The target was the bacterial outer membrane lipoprotein Blc: MSPAYPVLVALVWLTACASPMPQPLPTVGAVDLQRYAGTWYEIARLPNRFQSMCASDVRAHYAPEDGAIAVVNSCRTGDGKLERAEGVAHVVAGSAGSKLRVSFFRPFYGDYWILALDPDYRWVLVGEPAGRYAWVLARAPELDDATLARLLARADALGFARQAFVRTPHTGH

The starting binder was a nanobody (VHH): QLQLVESGGGLVQAGGSMRLSCAASRNIEFYPMGWHRQAPGKQRELVAKILEDRTAYADSVKGRFTISRDNTKNTVYLQMNSLKVEDTAVYYCAAKDLMGDEYYWGQGTQVTVSS

Folding the sequences together gives this model.
Amino acid sequence: MSPAYPVLVALVWLTACASPMPQPLPTVGAVDLQRYAGTWYEIARLPNRFQSMCASDVRAHYAPEDGAIAVVNSCRTGDGKLERAEGVAHVVAGSAGSKLRVSFFRPFYGDYWILALDPDYRWVLVGEPAGRYAWVLARAPELDDATLARLLARADALGFARQAFVRTPHTGH
Amino acid sequence: QLQLVESGGGLVQAGGSMRLSCAASRNIEFYPMGWHRQAPGKQRELVAKILEDRTAYADSVKGRFTISRDNTKNTVYLQMNSLKVEDTAVYYCAAKDLMGDEYYWGQGTQVTVSS
Repeated sequence: MSPAYPVLVALVWLTACASPMPQPLPTVGAVDLQRYAGTWYEIARLPNRFQSMCASDVRAHYAPEDGAIAVVNSCRTGDGKLERAEGVAHVVAGSAGSKLRVSFFRPFYGDYWILALDPDYRWVLVGEPAGRYAWVLARAPELDDATLARLLARADALGFARQAFVRTPHTGH
Repeated sequence: QLQLVESGGGLVQAGGSMRLSCAASRNIEFYPMGWHRQAPGKQRELVAKILEDRTAYADSVKGRFTISRDNTKNTVYLQMNSLKVEDTAVYYCAAKDLMGDEYYWGQGTQVTVSS
């Protein structure tokens, strides 16, 4: 049953710190969206219902256009069919490109926050602030094990369920 | 293949109410769903959308129509209140596959609002 009274909120505020609570989800300081554009391969993800048909070859393509970002996601299903979805993303004002809102079914948007980004834009950790979704993406269909392990450790420190990440196979296409 | 069957249409007096149902042939929990309508001589237009618990409505029906779903029955509803003659149309249920380009449509149900 939800708390209904402001007095209860005040009492919670008076009781010492809640130090084991998760920290707010930080993002990178700035992202050059022209450098971020192009194709990204999914290396690992937290399982989600939007990709339940995807067996392999998960890719995203981002193209900045007229104050928005065109998004094309694709994957290969278990029977070998290529599926693709078109969407749109917008930069959250004041985020310096580190936070996007993405939609494949307007007017409903989801959060896309850039949590870690290689200085040379070779890999990225993306998530959303409630910890339900996260991805490791790279410019190539593979990423070295040490880098992936570091990114998954970073995701764990941020509150994402590290052990739930699944690796994404790529067939070379 | 996802199949959609609308029901609940018919003749109703202006000011009245009517509830449309859209039965799906499989689980719709993960499908974005919607209702559209096409009046005589007009283009098909959006009426309402639902994704999980979030809803959106065309301006012409806000406050009068409510979209809802019951995932245990694989059914989407459109509750239409305070009906106007202008609401006369064939009403279509739609579903979208989020990882694909396809829309799935029902065959439609006629709603006729008499004055």

The site combined loops and strands of Blc. One target loop presented Phe104, Phe105, Pro107 and Phe108, a hydrophobic surface that all three complementarity-determining regions (CDRs) of the starting nanobody reached. Another carried Arg49, Phe50, Met53 and Cys54, next to strands bearing Asn73 to Cys75 and Glu83 to Glu86. Residues are numbered sequentially along each chain, not by an antibody scheme. All structures and binding effects described here were computed, and none was measured experimentally.

## Variant 1: Gly100 to Ser

Swapping Gly100 to Ser in CDR3 left predicted affinity essentially unchanged. Like the glycine, the serine only grazed target Glu83, Arg84 and Ala85, suggesting room for a small side chain but little for it to do. Elsewhere, binder Met99 lost its packing on target Ser74, and binder Arg54 came near the like charge of target Arg101. The starting design remained the baseline.

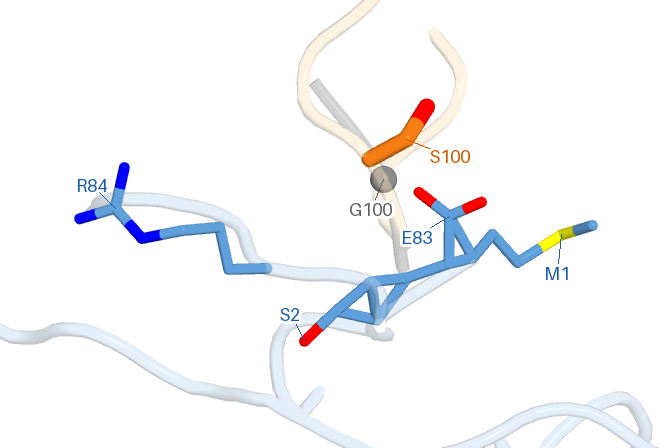
Gly100 to Ser near target Glu83 and Arg84, with the old binder laid onto the new pose, the old side chain in gray, the new one in orange and target residues in blue. Only one of the repeated predictions is pictured each time, with dashes for its possible hydrogen bonds; the description keeps to bonds found in a majority of the models.

## Variant 2: Pro32 to Gly

With Pro32 to Gly in CDR1, predicted affinity rose sharply. The proline had rested against target Phe105, which the glycine hardly reached, but contacts appeared elsewhere. Binder Glu29 formed a salt bridge with target Arg49, and binder Leu98 and Asp101 packed against target Phe105 and Glu86, respectively. Removing the rigid proline ring may have let CDR1 and CDR3 settle more closely onto the site. This variant became the baseline.

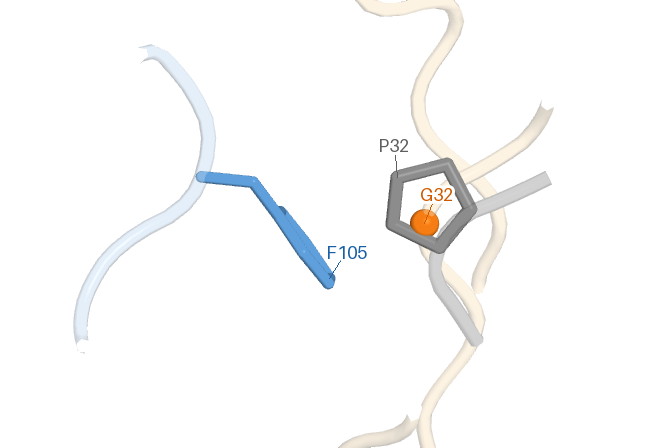
Pro32 to Gly beside target Phe105.

## Variant 3: Glu29 to Gln and Met99 to Thr

The pairing of Glu29 to Gln in CDR1 with Met99 to Thr in CDR3 was computed to be unfavorable. Neutral glutamine gave up the salt bridge to target Arg49. The long methionine had lain across target Met53, Cys54, Asn73, Ser74 and Cys75, whereas the short, branched threonine reached only Met53. Either loss could explain the result, and neither swap was kept.

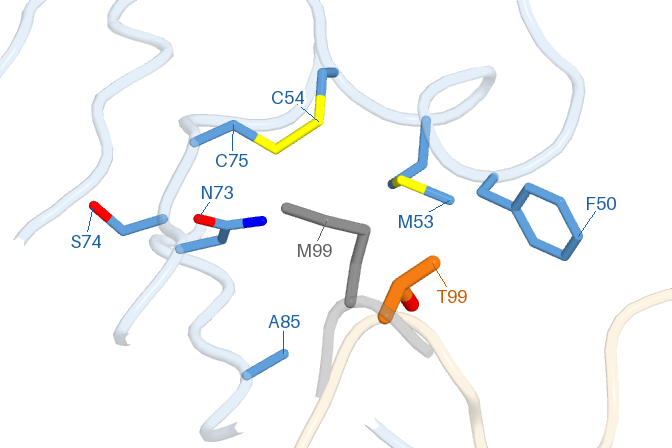
Met99 to Thr among target Met53, Cys54, Asn73, Ser74 and Cys75.

## Variant 4: Leu51 to Met

Leu51 to Met in CDR2 came out behind in the prediction. Both side chains lay against target Phe105 and Phe108, so the local contacts did not explain the difference. Branched leucine may have fitted these rings better than flexible methionine. Farther away, binder Met99 lost its packing on target Asn73, and binder Asp97 approached the like charge of target Glu83. Leucine was retained.

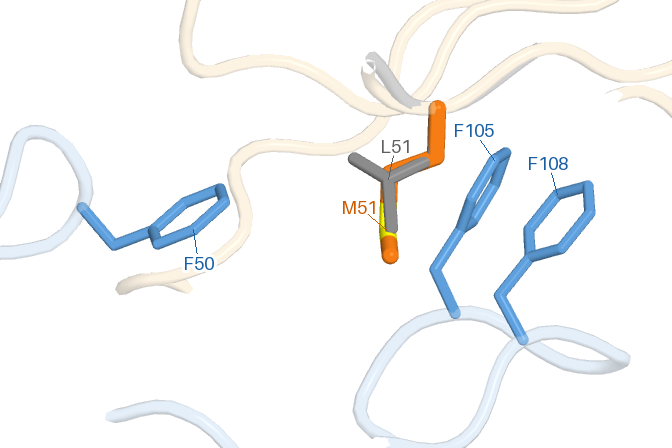
Leu51 to Met with target Phe50, Phe105 and Phe108.

## Variant 5: Gly32 to Ala and Leu98 to Phe

When Gly32 to Ala in CDR1 was combined with Leu98 to Phe in CDR3, predicted affinity fell steeply. No reliable binding geometry emerged, so the new contacts could not be read. In the baseline, binder Gly32 lay at the edge of target Phe105, and binder Leu98 sat against target Phe50 and Phe105. Added bulk at either position may have crowded these rings. The baseline stood.

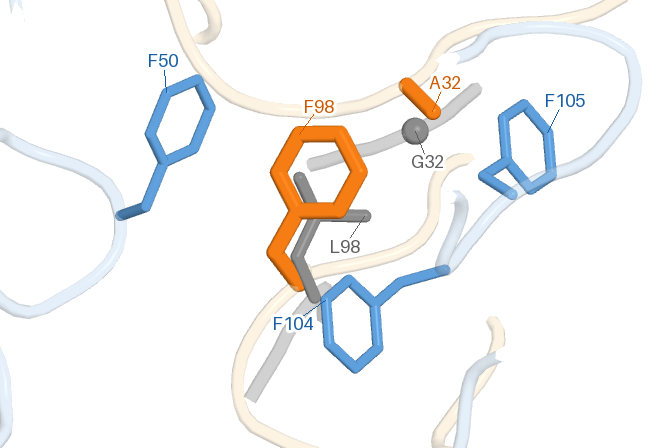
Leu98 to Phe and Gly32 to Ala with target Phe50, Phe104 and Phe105.

## Variant 6: Glu29 to Ser and Leu98 to Ile

Glu29 to Ser in CDR1, together with Leu98 to Ile in CDR3, decreased predicted affinity. Serine could not maintain the salt bridge to target Arg49. Isoleucine kept the leucine's contacts with target Phe50 and Phe105 and added Phe104, but neighboring binder Met99 lost its packing on target Cys75. The cost could have come from the missing charge or from branching nearer the CDR3 backbone. Both swaps were dropped.

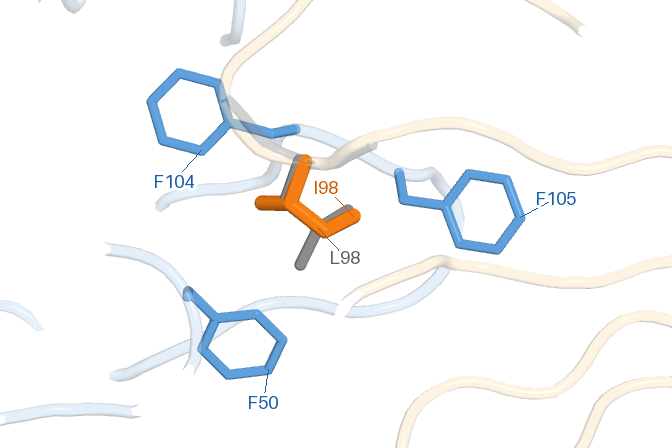
Leu98 to Ile with target Phe50, Phe104 and Phe105.

## Variant 7: Asp97 to Gly and Gly100 to Tyr

The CDR3 swaps Asp97 to Gly and Gly100 to Tyr came out behind the baseline in the prediction. Position 97 lost its faint contact with target Met53. The tyrosine, unlike the glycine it replaced, spread over target Met53, Cys54, Asn73 to Cys75, Glu83 and Arg84. Meanwhile, binder Met99 lost its packing on target Asn73, and binder Asp101 lost its packing and hydrogen bond at target Glu86. The ring may have competed with its neighbors, or the new glycine may have loosened the loop. Neither was carried forward.

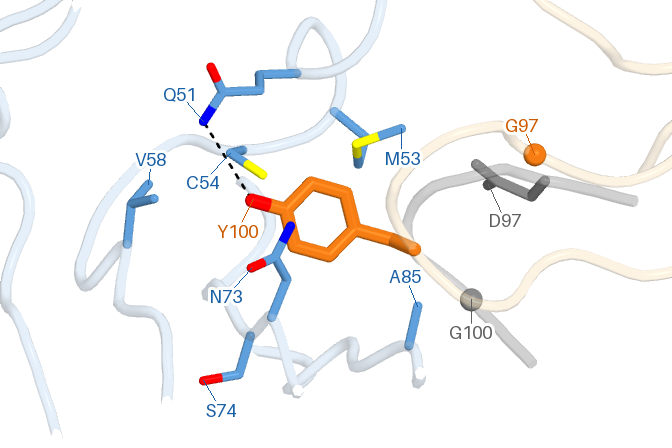
Gly100 to Tyr and Asp97 to Gly near target Met53, Cys54, Asn73 and Ser74.

## Variant 8: Phe30 to Gln and Gly100 to Ser

Combining Phe30 to Gln in CDR1 with Gly100 to Ser in CDR3 increased predicted affinity. The phenylalanine had leaned on target Arg49, whereas the polar glutamine hydrogen-bonded to target Ser52. The new serine packed against target Glu83, which glycine had only brushed, and binder Leu51 gained contact with target Phe50. In exchange, binder Asp101 lost its backbone hydrogen bond with target Arg84 and its packing on Glu86, and binder Tyr103 no longer lay against target Phe105.

Gly100 to Ser alone had made little difference, which pointed toward the glutamine, but that comparison involved an earlier baseline. Both swaps entered the new baseline.

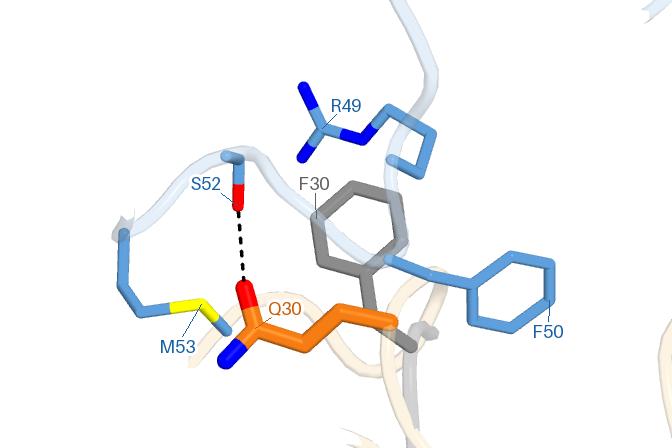
Phe30 to Gln with target Arg49, Phe50, Ser52 and Met53.

## Variant 9: Ala56 to Val

Ala56 to Val in CDR2 was computed to be unfavorable. Both residues sat against target Pro107 and Phe108, and no change in contacts accounted for the result. One possibility was that a methyl group already filled the space beside these rings. Alanine stayed.

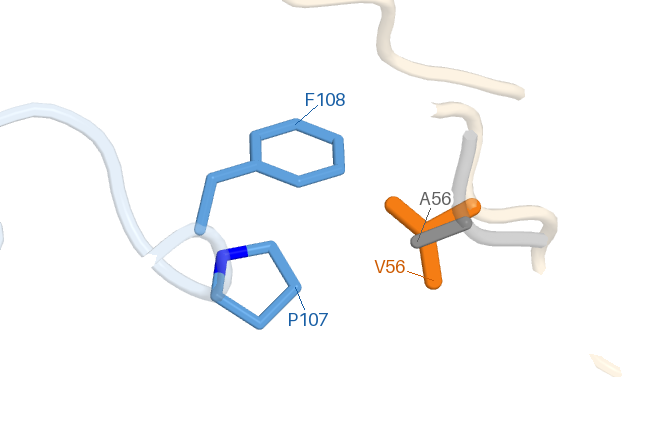
Ala56 to Val beside target Pro107 and Phe108.

## Variant 10: Asp101 to Arg

After the CDR3 swap Asp101 to Arg, predicted affinity was about the same. The aspartate had touched target Ala85 and hydrogen-bonded to the backbone of Glu86. Arginine instead formed a salt bridge with target Glu86 and engaged target Arg84 through packing and a backbone hydrogen bond. These gains may have been offset by its proximity to the positive charge of Arg84, and by loss of the hydrogen bond from binder Lys96 to the target Phe104 backbone. The baseline kept aspartate.

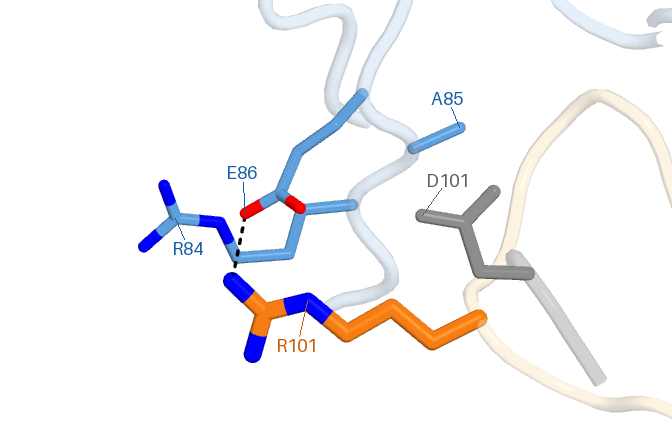
Asp101 to Arg with target Arg84, Ala85 and Glu86.

## Variant 11: Glu52 to Asp

Glu52 to Asp in CDR2 came out roughly level in the prediction. In the baseline, glutamate lay against target Phe50 and hydrogen-bonded to Tyr133. The shorter aspartate traded these contacts for a salt bridge with target Arg49, apparently an exchange of similar value. The swap was not adopted.

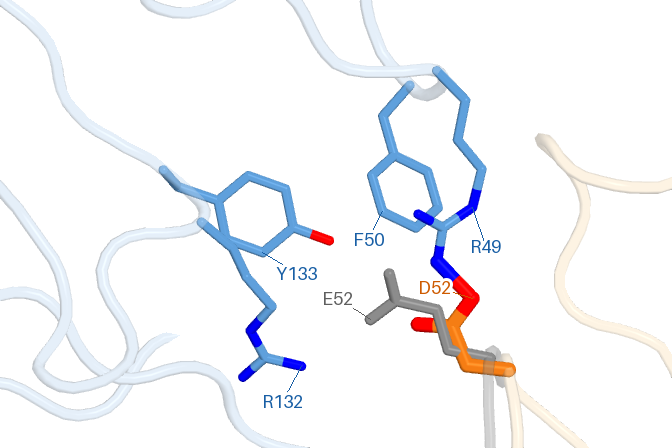
Glu52 to Asp with target Arg49, Phe50, Arg132 and Tyr133.

## Variant 12: Gly32 to Tyr and Met99 to Gln

Gly32 to Tyr in CDR1 plus Met99 to Gln in CDR3 was computed to be strongly unfavorable. The binder could not be placed with confidence, leaving any explanation tentative. Tyrosine put a large ring where glycine had skirted target Phe105. Glutamine put a polar amide where methionine had covered target Met53, Cys54 and Asn73 to Cys75, with its backbone bonded to Arg84. Either could have disturbed the fit, and the baseline was unchanged.

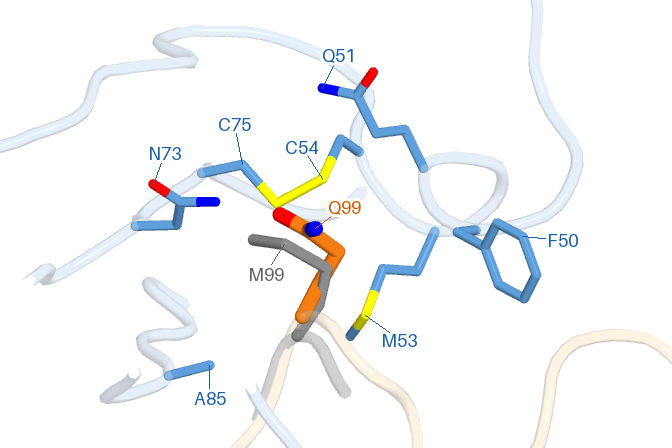
Met99 to Gln with target Met53, Cys54, Asn73 and Cys75.

## Variant 13: Gly32 to Leu and Glu52 to Arg

With Gly32 to Leu in CDR1 and Glu52 to Arg in CDR2, predicted affinity decreased greatly. The modelled complex was again too uncertain to assign contacts. Leucine may have been too large for the space by target Phe105. Arginine replaced an acid that had engaged target Phe50 and Tyr133, and might have been repelled by target Arg49. The effects could not be separated, and both swaps were discarded.

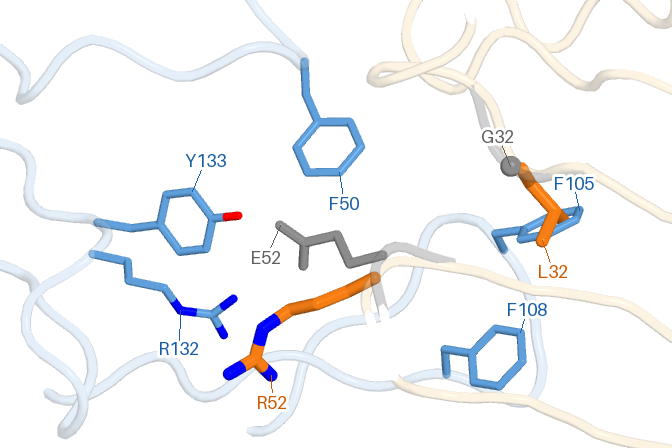
Glu52 to Arg and Gly32 to Leu, laid onto the earlier design's pose, with target Phe50, Phe105, Phe108, Arg132 and Tyr133.

## Variant 14: Leu98 to Tyr

On swapping Leu98 to Tyr in CDR3, predicted affinity fell. Leucine had nestled among target Phe50, Phe104 and Phe105. Tyrosine kept the first two but lost Phe105, and binder Ser100 no longer packed against target Glu83. A flat ring with a polar tip probably suited this hydrophobic cluster less well than a compact aliphatic group. Leucine remained.

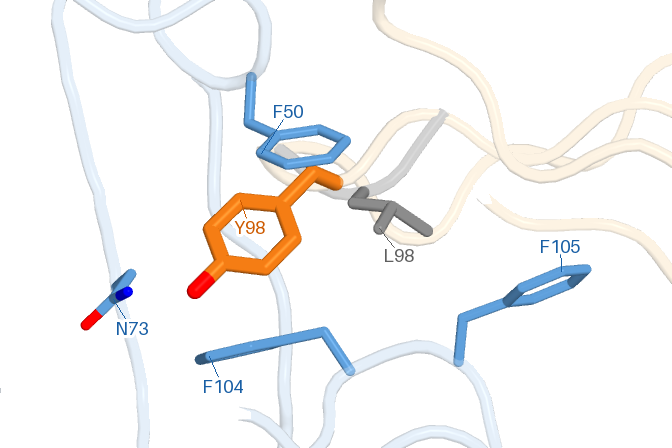
Leu98 to Tyr with target Phe50, Asn73, Phe104 and Phe105.

## Variant 15: Asp97 to Thr

Asp97 to Thr in CDR3 came out ahead in the prediction. Aspartate had scarcely met target Met53, whereas threonine packed against it, plausibly because an uncharged side chain with a methyl group suited the nonpolar methionine. Binder Asp101 regained its backbone hydrogen bond with target Arg84, and binder Tyr103 returned to target Phe105, although binder Ser100 lost its packing on target Glu83. This variant became the baseline.

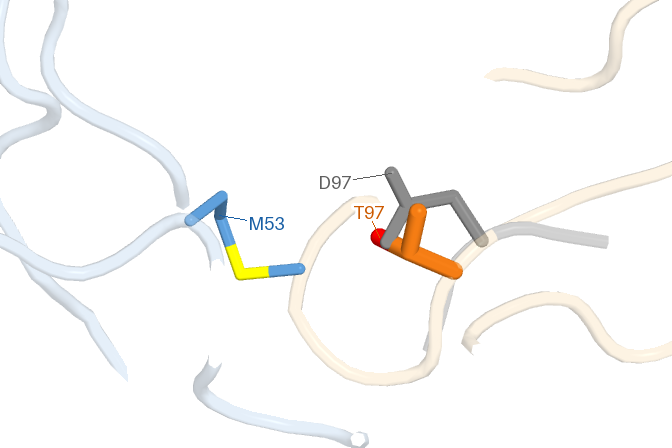
Asp97 to Thr beside target Met53.

## Variant 16: Lys96 to Leu and Met99 to Leu

Lys96 to Leu and Met99 to Leu, both in CDR3, together came out far behind in the prediction. Binder Leu96 still touched target Phe105 but lacked the amine to hydrogen-bond to the Phe104 backbone. Binder Leu99 met target Gln51 and Met53, giving up the methionine's contacts with Cys54 and Asn73 to Cys75 and its backbone bond to Arg84. Binder Asp101 also lost its bond to target Arg84, and binder Leu98 its packing on target Phe105. The disturbance seemed to extend along CDR3, though neither swap could be singled out. The baseline was retained.

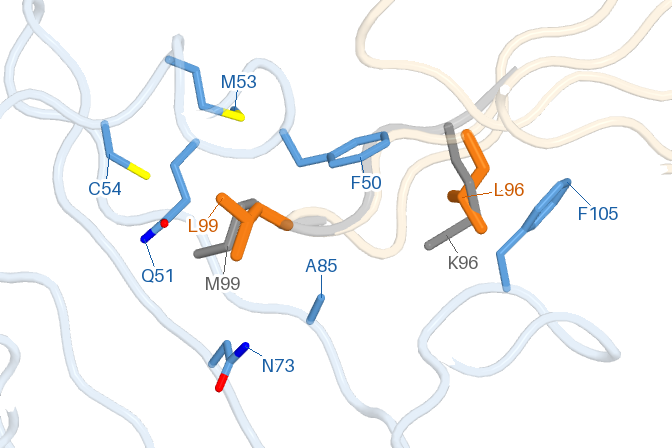
Met99 to Leu and Lys96 to Leu with target Gln51, Met53, Cys54, Asn73 and Phe105.

## The resulting design and the site's preferences

The best design overall had this sequence: QLQLVESGGGLVQAGGSMRLSCAASRNIEQYGMGWHRQAPGKQRELVAKILEDRTAYADSVKGRFTISRDNTKNTVYLQMNSLKVEDTAVYYCAAKTLMSDEYYWGQGTQVTVSS

It carried Phe30 to Gln, Pro32 to Gly, Asp97 to Thr and Gly100 to Ser. Its predicted affinity was far above that of the start, and its interface was modelled with confidence.

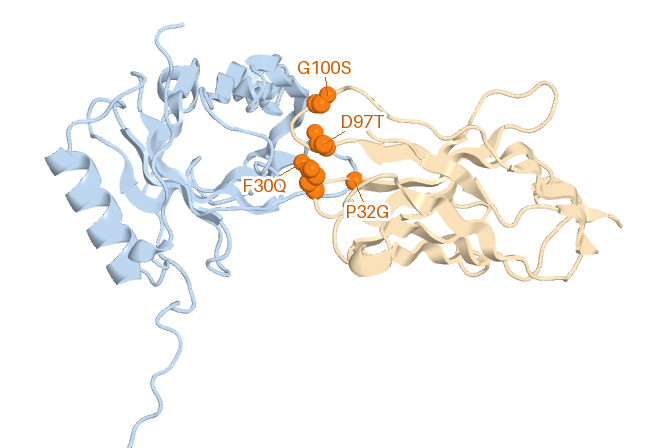
The whole final complex, with the target in pale blue, the binder in pale orange and side chains that differ from the start as orange spheres.

Against the target's phenylalanine-rich surface, the predictions favored compact aliphatic residues on the binder: leucine at 51 and 98 and alanine at 56. They also favored the long, unbranched binder Met99, which reached from target Met53 to the strand at Asn73 to Cys75, and uncharged binder Thr97 beside target Met53. Glycine was strongly preferred to proline at binder position 32, apparently for the room or flexibility it gave.

Polar contacts surrounded this core in the model. Binder Lys49, Arg54 and Lys96 hydrogen-bonded to the backbone of target Arg106, Tyr109 and Phe104, respectively, while binder Met99 and Asp101 paired with the backbone of target Arg84. Binder Gln30 bonded to target Ser52, and either acid at binder position 52 could pair with target Arg49. Binder position 100 tolerated glycine or serine, and 101 tolerated aspartate or arginine.

The predictions argued against methionine at binder position 51, valine at 56 and tyrosine at 98. They also disfavored every variant that enlarged binder Gly32, replaced Met99 or Lys96, neutralized Glu29, reversed the charge at 52 or placed tyrosine at 100, although each of those changes came with a second swap. Overall, they favored closely fitting hydrophobic side chains and preserved backbone hydrogen bonds over added bulk.